The target was a bacterial EndoU nuclease domain-containing protein from Pseudomonadota.

Target sequence: MNLSGGFNPYGYVHDPVNWIDPFGLAGCDPQINAEHVFHGEINRRGRAVGFHHEASIGHQGKARITEITNPPNAHGVYQGKVEVLDARTNQWVAKGPDSTFFPQSWNRQQVMSEIRGAYKNGTVQPNGKWSGTSPSGVKIEGWLDSSGNINTAFPKYID

Starting minibinder sequence: DYYGEDEKKLYLADIVYLNKNGEIIKAWKYSKTKKDAKKFADKVIKKLNLTEETAVYLVSEAYEDSQGDITDPSRKEFDKKVEKFLKKINQ

Computed backbone of the complex, before any changes:
Amino acid sequence: MNLSGGFNPYGYVHDPVNWIDPFGLAGCDPQINAEHVFHGEINRRGRAVGFHHEASIGHQGKARITEITNPPNAHGVYQGKVEVLDARTNQWVAKGPDSTFFPQSWNRQQVMSEIRGAYKNGTVQPNGKWSGTSPSGVKIEGWLDSSGNINTAFPKYID
Amino acid sequence: DYYGEDEKKLYLADIVYLNKNGEIIKAWKYSKTKKDAKKFADKVIKKLNLTEETAVYLVSEAYEDSQGDITDPSRKEFDKKVEKFLKKINQ
Repeated sequence: MNLSGGFNPYGYVHDPVNWIDPFGLAGCDPQINAEHVFHGEINRRGRAVGFHHEASIGHQGKARITEITNPPNAHGVYQGKVEVLDARTNQWVAKGPDSTFFPQSWNRQQVMSEIRGAYKNGTVQPNGKWSGTSPSGVKIEGWLDSSGNINTAFPKYID
Repeated sequence: DYYGEDEKKLYLADIVYLNKNGEIIKAWKYSKTKKDAKKFADKVIKKLNLTEETAVYLVSEAYEDSQGDITDPSRKEFDKKVEKFLKKINQ
């Protein structure tokens, strides 16, 4: 029996999607998984997920748009194909479905405040799905995590 | 509120087991039907001759949105089962 020598120090309970919010939004308001929204992730099952806002200056992150598939609508929301870099393999992983992007004209602070506004005035379903309308009129939805924090958020392309 | 988009219901077979070399292995599969998720779990358990002392598993519901993000409502429950299992084998 190799219990003491065979135990994986990484452990199954270490979930790479349990990202610590660098903006320090602790307290009464739910935290938002900013890494998911702004940088994308490779989840613990190897899928590329997230990336819903593109910085207006140069591509510097671990995610990229490879093709615009729907141009900005009246709100500035658009869609495109995405790849996320898996740092462990140094390989770009294609995200299955297109991402829907918040307007590029919004800075990160506005993206966060619009998500919070949509959530605050929105609804939550029993399966953890949340949705709402942001102060700018953009419809936003996503998942809560098991702790009630906002794990994902993306804008709707069709109003 | 959902403008014609419904979340796709999936079924997750999630397994953590101790192999012959004393290594902790994790395996999972999302399936469109509960039957296929259960079949995956049963196949792994049978093929590897796993027992309650060498494995934990759960077949549960999951939901996928239009962005490919999947929520696993039972993940916290399964993580606790895995933690208990790992403590037992590390005694």

All structures and binding effects described here were inferred by computation, not measured.

The first step put phenylalanine in place of binder Tyr30, valine in place of Asp69 and glutamine in place of Asp79. Tyr30, on strand 2, had rested against target Arg45, while Asp79, on helix 2, had no lasting contact. Asp69, on strand 4, had touched target Thr152 and hydrogen-bonded to His36 and, through its backbone, Trp143. Predicted binding went down, and the variant could not be placed reliably. Losing the His36 bond may have mattered, but the three effects were inseparable.

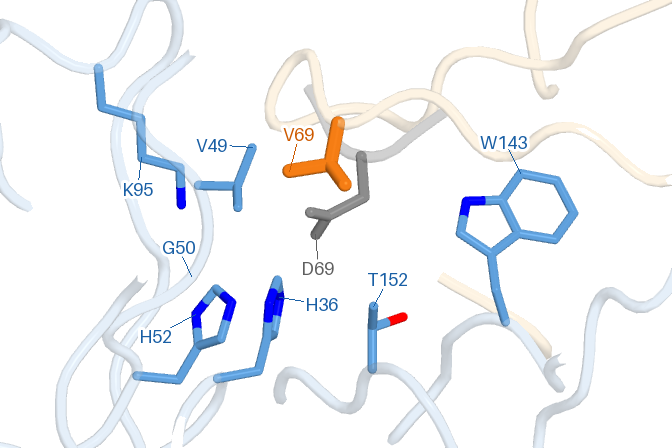
Valine (orange) in place of binder Asp69 (gray), overlaid on the earlier pose, with target His36, Trp143 and Thr152 in blue. These views use one predicted model apiece and draw its polar contacts as dashes; the text goes by what most predictions agree on, which may be fewer bonds.

Next came glutamate in place of binder Gln67, a loop residue that lay against target His52 and Phe154 and hydrogen-bonded to Thr100, including its backbone. After this substitution, the binder was predicted to bind more loosely. No dependable pose emerged. Glutamate keeps glutamine's length but is charged and cannot donate a hydrogen bond, which suggested that the amide mattered.

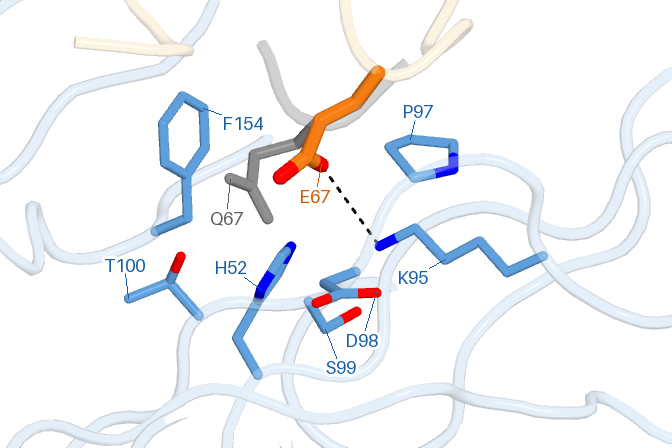
Glutamate in place of binder Gln67, with target His52, Thr100 and Phe154.

The third step combined tyrosine in place of binder Glu7, phenylalanine in place of Lys26 and glutamine in place of Asp69, the partner of target His36. Glu7, in a loop, had formed a salt bridge with target Lys129 and touched Trp143, close to Glu141. Lys26, on strand 2, had no consistent partner. The result was a decline in modelled binding. The pose was uncertain, though removing two interacting carboxylates was a plausible cause.

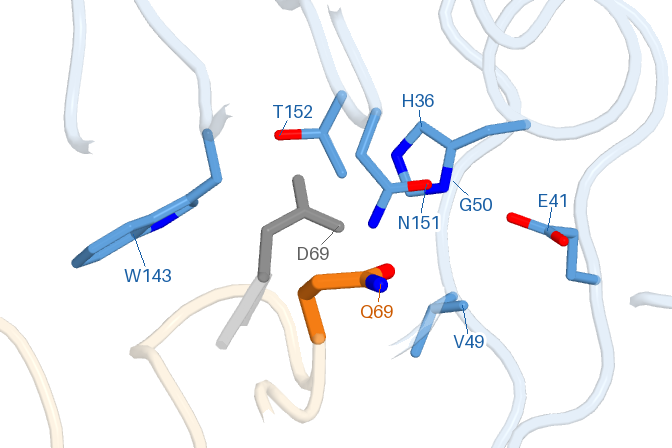
Glutamine in place of binder Asp69, with target His36, Trp143 and Thr152.

The fourth step tried aspartate in place of binder Gln67, beside target His52, Thr100 and Phe154. With it, predicted binding fell sharply. The new contacts could not be established, but aspartate is both shorter and charged, so it probably sacrificed reach as well as hydrogen-bond donation.

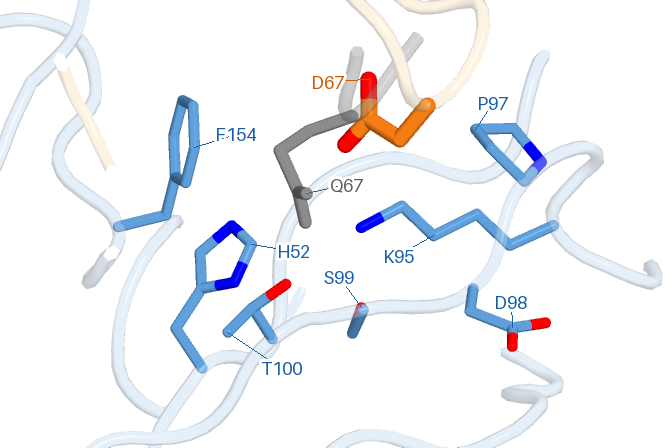
Aspartate in place of binder Gln67, overlaid on the earlier pose, with target His52, Thr100 and Phe154.

The fifth step brought leucine in place of binder Val16, methionine in place of Gln67 and valine in place of Arg75. Val16, on strand 1, had no regular contact, Gln67 had bonded to target Thr100, and Arg75, on helix 2, had sat near the like-charged target Arg44. Afterward, the binder was expected to bind far more loosely. It found no clear pose. Methionine's lack of an amide may have contributed, as may either accompanying change.

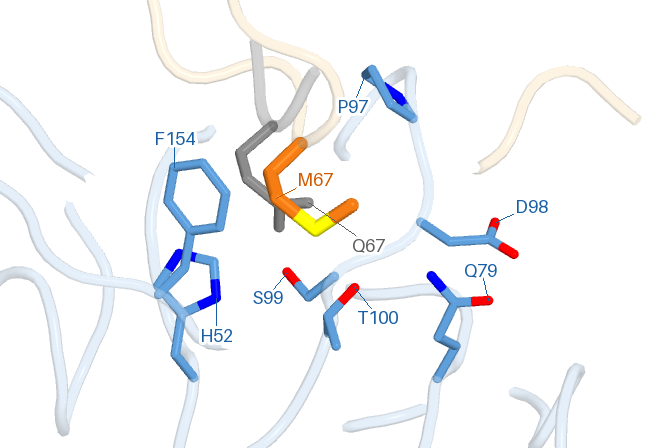
Methionine in place of binder Gln67, with target His52, Thr100 and Phe154.

The sixth step put lysine in place of binder Glu5 and methionine in place of Asp72, both in loops, and leucine in place of Phe78 on helix 2. Their only recurring contact had been Asp72 grazing target Arg45. Introducing them gave a steep decline in computed binding. The pose was unresolved, and the sparse original contacts did not explain the loss.

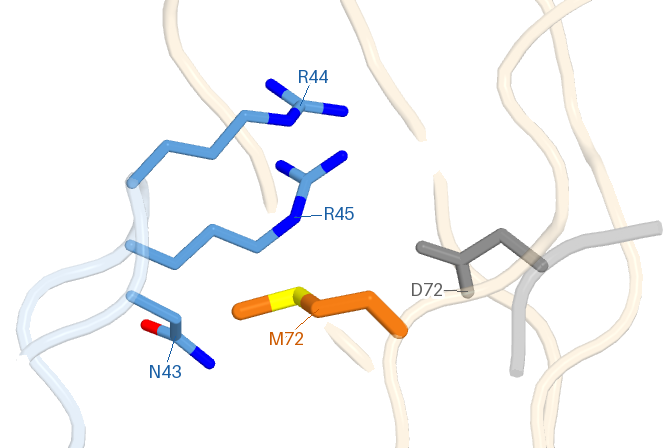
Methionine in place of binder Asp72, overlaid on the earlier pose, with target Asn43, Arg44 and Arg45.

Leucine in place of binder Asp72, at the edge of target Arg45, was then tried alone. Predicted binding dropped a long way. No trustworthy pose resulted, but both hydrophobic replacements were consistent with a need for negative charge near target Arg44 and Arg45, or with aspartate helping to shape the binder's loop.

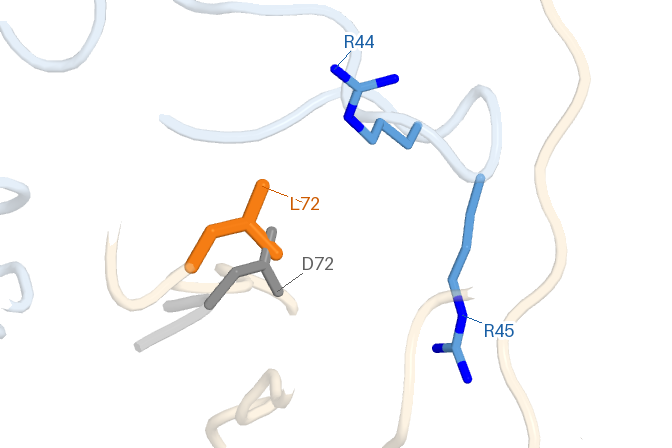
Leucine in place of binder Asp72, with target Arg44 and Arg45.

The eighth step used asparagine in place of binder Gln67, the hydrogen-bond partner of target Thr100. After the change, the modelled binder held on more loosely. Its placement was doubtful. Asparagine retains the amide on a chain one carbon shorter, perhaps too short to reach Thr100 while lying against target His52 and Phe154.

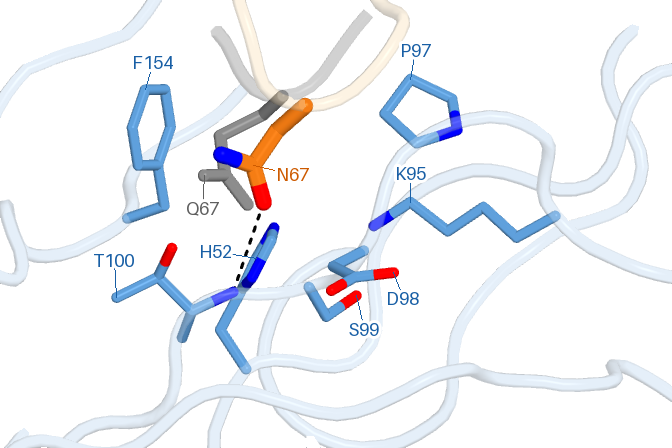
Asparagine in place of binder Gln67, with target His52, Thr100 and Phe154.

The ninth step set glycine in place of binder Gln67, again facing target His52, Thr100 and Phe154. Computed binding went down steeply, leaving the starting sequence as the working design. No convincing pose was found. Removing the side chain presumably forfeited its packing and hydrogen bonds, and may have loosened the loop.

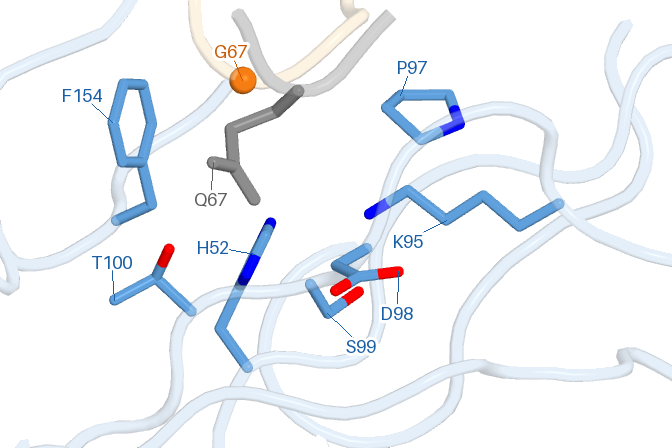
Glycine in place of binder Gln67, overlaid on the earlier pose, with target His52, Thr100 and Phe154.

The tenth step put aspartate in place of binder Glu7, which had paired with target Lys129 and touched Trp143 near the like-charged Glu141. After this substitution, the binder was predicted to bind much more tightly, and it became the working design. Asp7 kept all three relationships, but the pose shifted. The shorter side chain may have let the binder settle differently while preserving the salt bridge, which the earlier tyrosine could not form. The local contacts alone did not explain the gain.

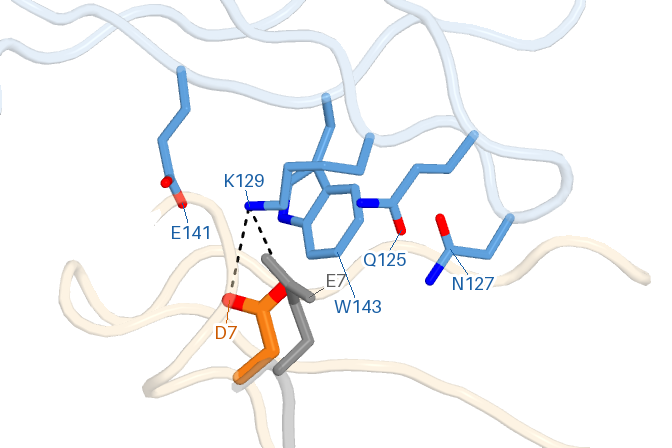
Aspartate in place of binder Glu7, with target Lys129, Glu141 and Trp143.

Glutamate in place of binder Lys26 followed. In the shifted pose, Lys26 had lain against target Asn8 and Tyr10, shared a backbone hydrogen bond with Asn8 and sat near positively charged Arg44. Introducing glutamate improved predicted binding, and it was carried forward. Glu26 formed salt bridges with target Arg44 and Arg45, so the charge reversal probably turned repulsion into attraction.

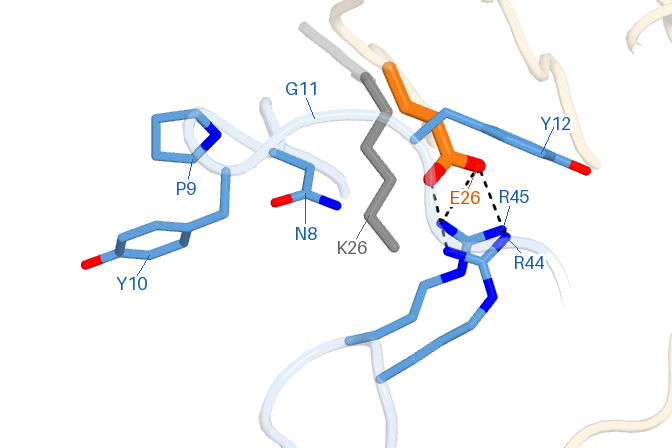
Glutamate in place of binder Lys26, with target Asn8, Tyr10, Arg44 and Arg45.

The twelfth step joined glycine in place of binder Asp1, arginine in place of Lys8 and glutamate in place of Asp72. Neither Asp1, at the amino terminus, nor Lys8, on strand 1, had a stable contact, and Asp72 had only brushed target Arg45. Modelled binding went up, and all three entered the working design. Glu72 formed a salt bridge with target Arg45, Gly1 skimmed target Ile158, and Arg8 found no regular partner, while binder Arg75 stopped resting on target Arg44. A longer acid reaching Arg45 would fit the earlier results at position 72, but its contribution was not isolated.

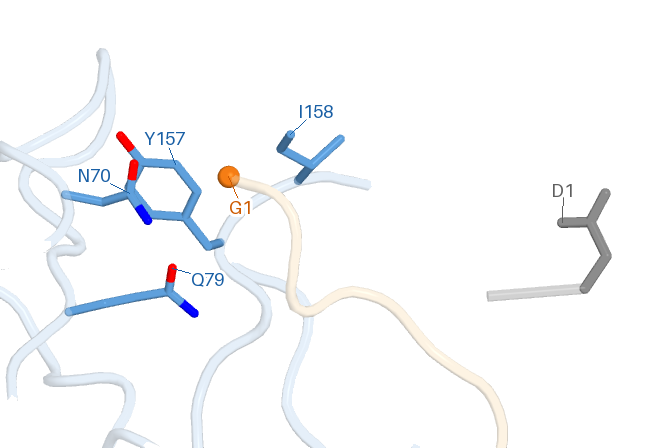
Glycine in place of binder Asp1, with the earlier binder overlaid on the new pose near target Tyr157 and Ile158.

The next step tested asparagine in place of binder Trp28 on strand 2. The tryptophan had covered target Gly5, Gly6 and Arg45 and made a backbone-to-backbone hydrogen bond with Gly6. Afterward, the binder was predicted to bind much more loosely, and the substitution was dropped. Asn28 hydrogen-bonded to Arg45 in a shifted pose, where binder Tyr30 leaned on that arginine and Glu26 lost its bridge to it. Glycines leave a strand's surface exposed, and a small amide probably could not cover it as the broad indole had.

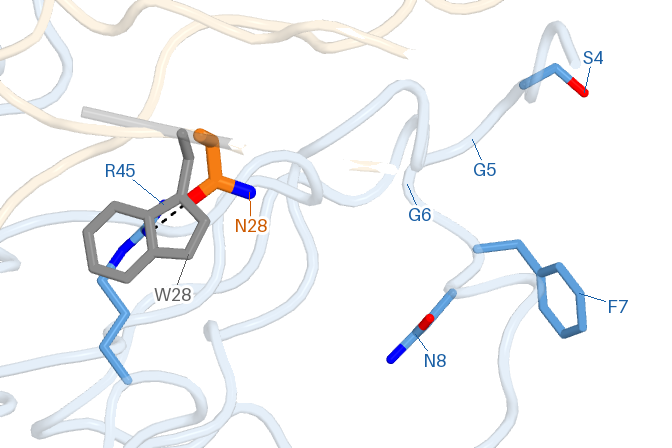
Asparagine in place of binder Trp28, with target Gly5, Gly6 and Arg45.

The fourteenth step put glutamate in place of binder Tyr30, which hydrogen-bonded to target Arg45 in the working design. This brought a decline in computed binding and was not kept. Glu30 bridged to target Arg45 and Arg47, and binder Tyr3 met target Lys156, but binder Glu26 lost its bridge to Arg45. The added acid may have competed for an arginine that already had partners.

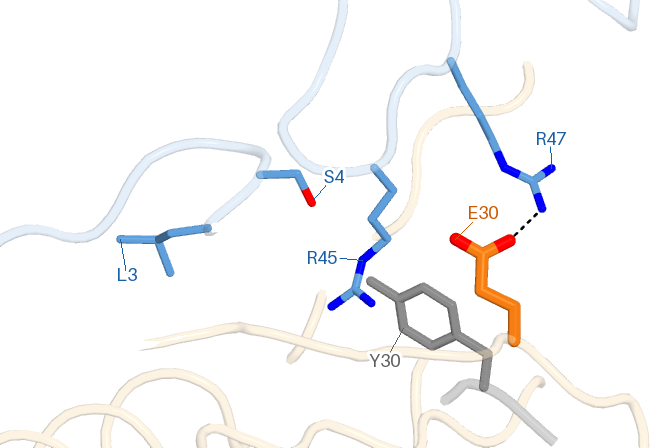
Glutamate in place of binder Tyr30, with target Arg45 and Arg47.

The fifteenth step tried asparagine in place of binder Ile70, a strand 4 residue in light contact with target Arg47 and Trp143. Predicted binding went down, so isoleucine stayed. Asn70 hydrogen-bonded to Arg47 and binder Leu10 reached target Leu3, while binder Tyr30 lost its bond to target Arg45. That loss, or asparagine's weaker preference for strands, may have outweighed the new contacts.

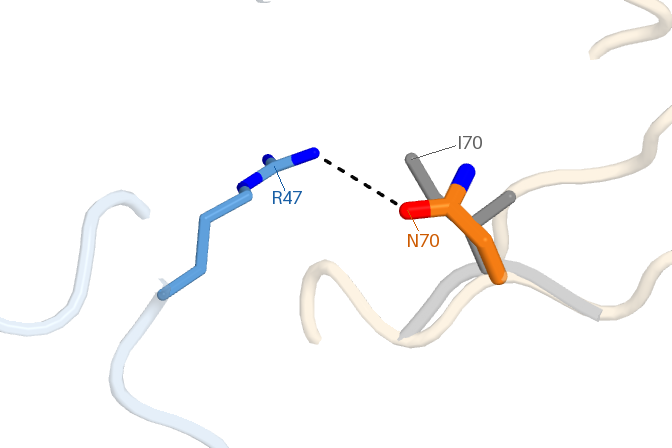
Asparagine in place of binder Ile70, with target Arg47.

The best design was the one from the twelfth step, differing from the start by Gly1, Asp7, Arg8, Glu26 and Glu72. Its predicted binding was far stronger than the starting design's, and its interface was modelled with confidence.

Final minibinder sequence: GYYGEDDRKLYLADIVYLNKNGEIIEAWKYSKTKKDAKKFADKVIKKLNLTEETAVYLVSEAYEDSQGDITEPSRKEFDKKVEKFLKKINQ

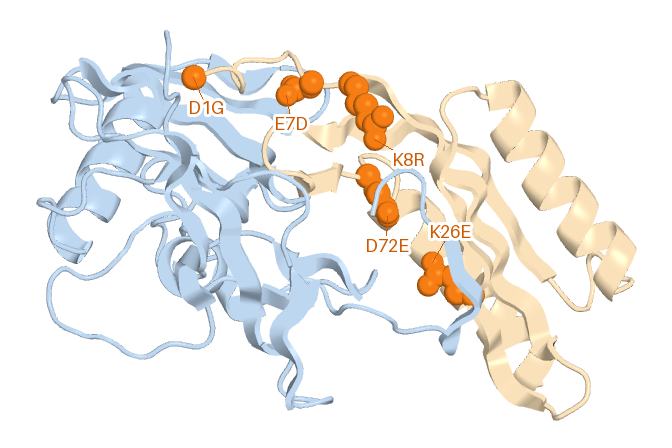
The whole final complex, with the target pale blue, the binder pale orange and side chains that differ from the start as orange spheres.

Overall, the predictions favored glutamine at binder position 67, with the length and amide to engage target His52, Thr100 and Phe154, and tryptophan at 28 to cover target Gly5 and Gly6. They preferred aspartate to glutamate at binder position 7, beside target Lys129. Binder Tyr63, Asp65, Asp69 and Thr71 surrounded target Trp143, with Asp69 also bonding to target His36, although none of these four was varied alone.

The target's arginines suited well-placed acids: binder Glu26 met Arg44 and Arg45, binder Asp14 and Glu72 met Arg45, and binder Glu64 met Arg47. Of these, only Glu26 had its benefit isolated. The predictions disfavored every tested replacement of binder Gln67, a hydrophobic residue at 72, asparagine at 28 or 70, and a further acid at 30. Near the arginines, they favored keeping the established contacts over trading them for new polar ones.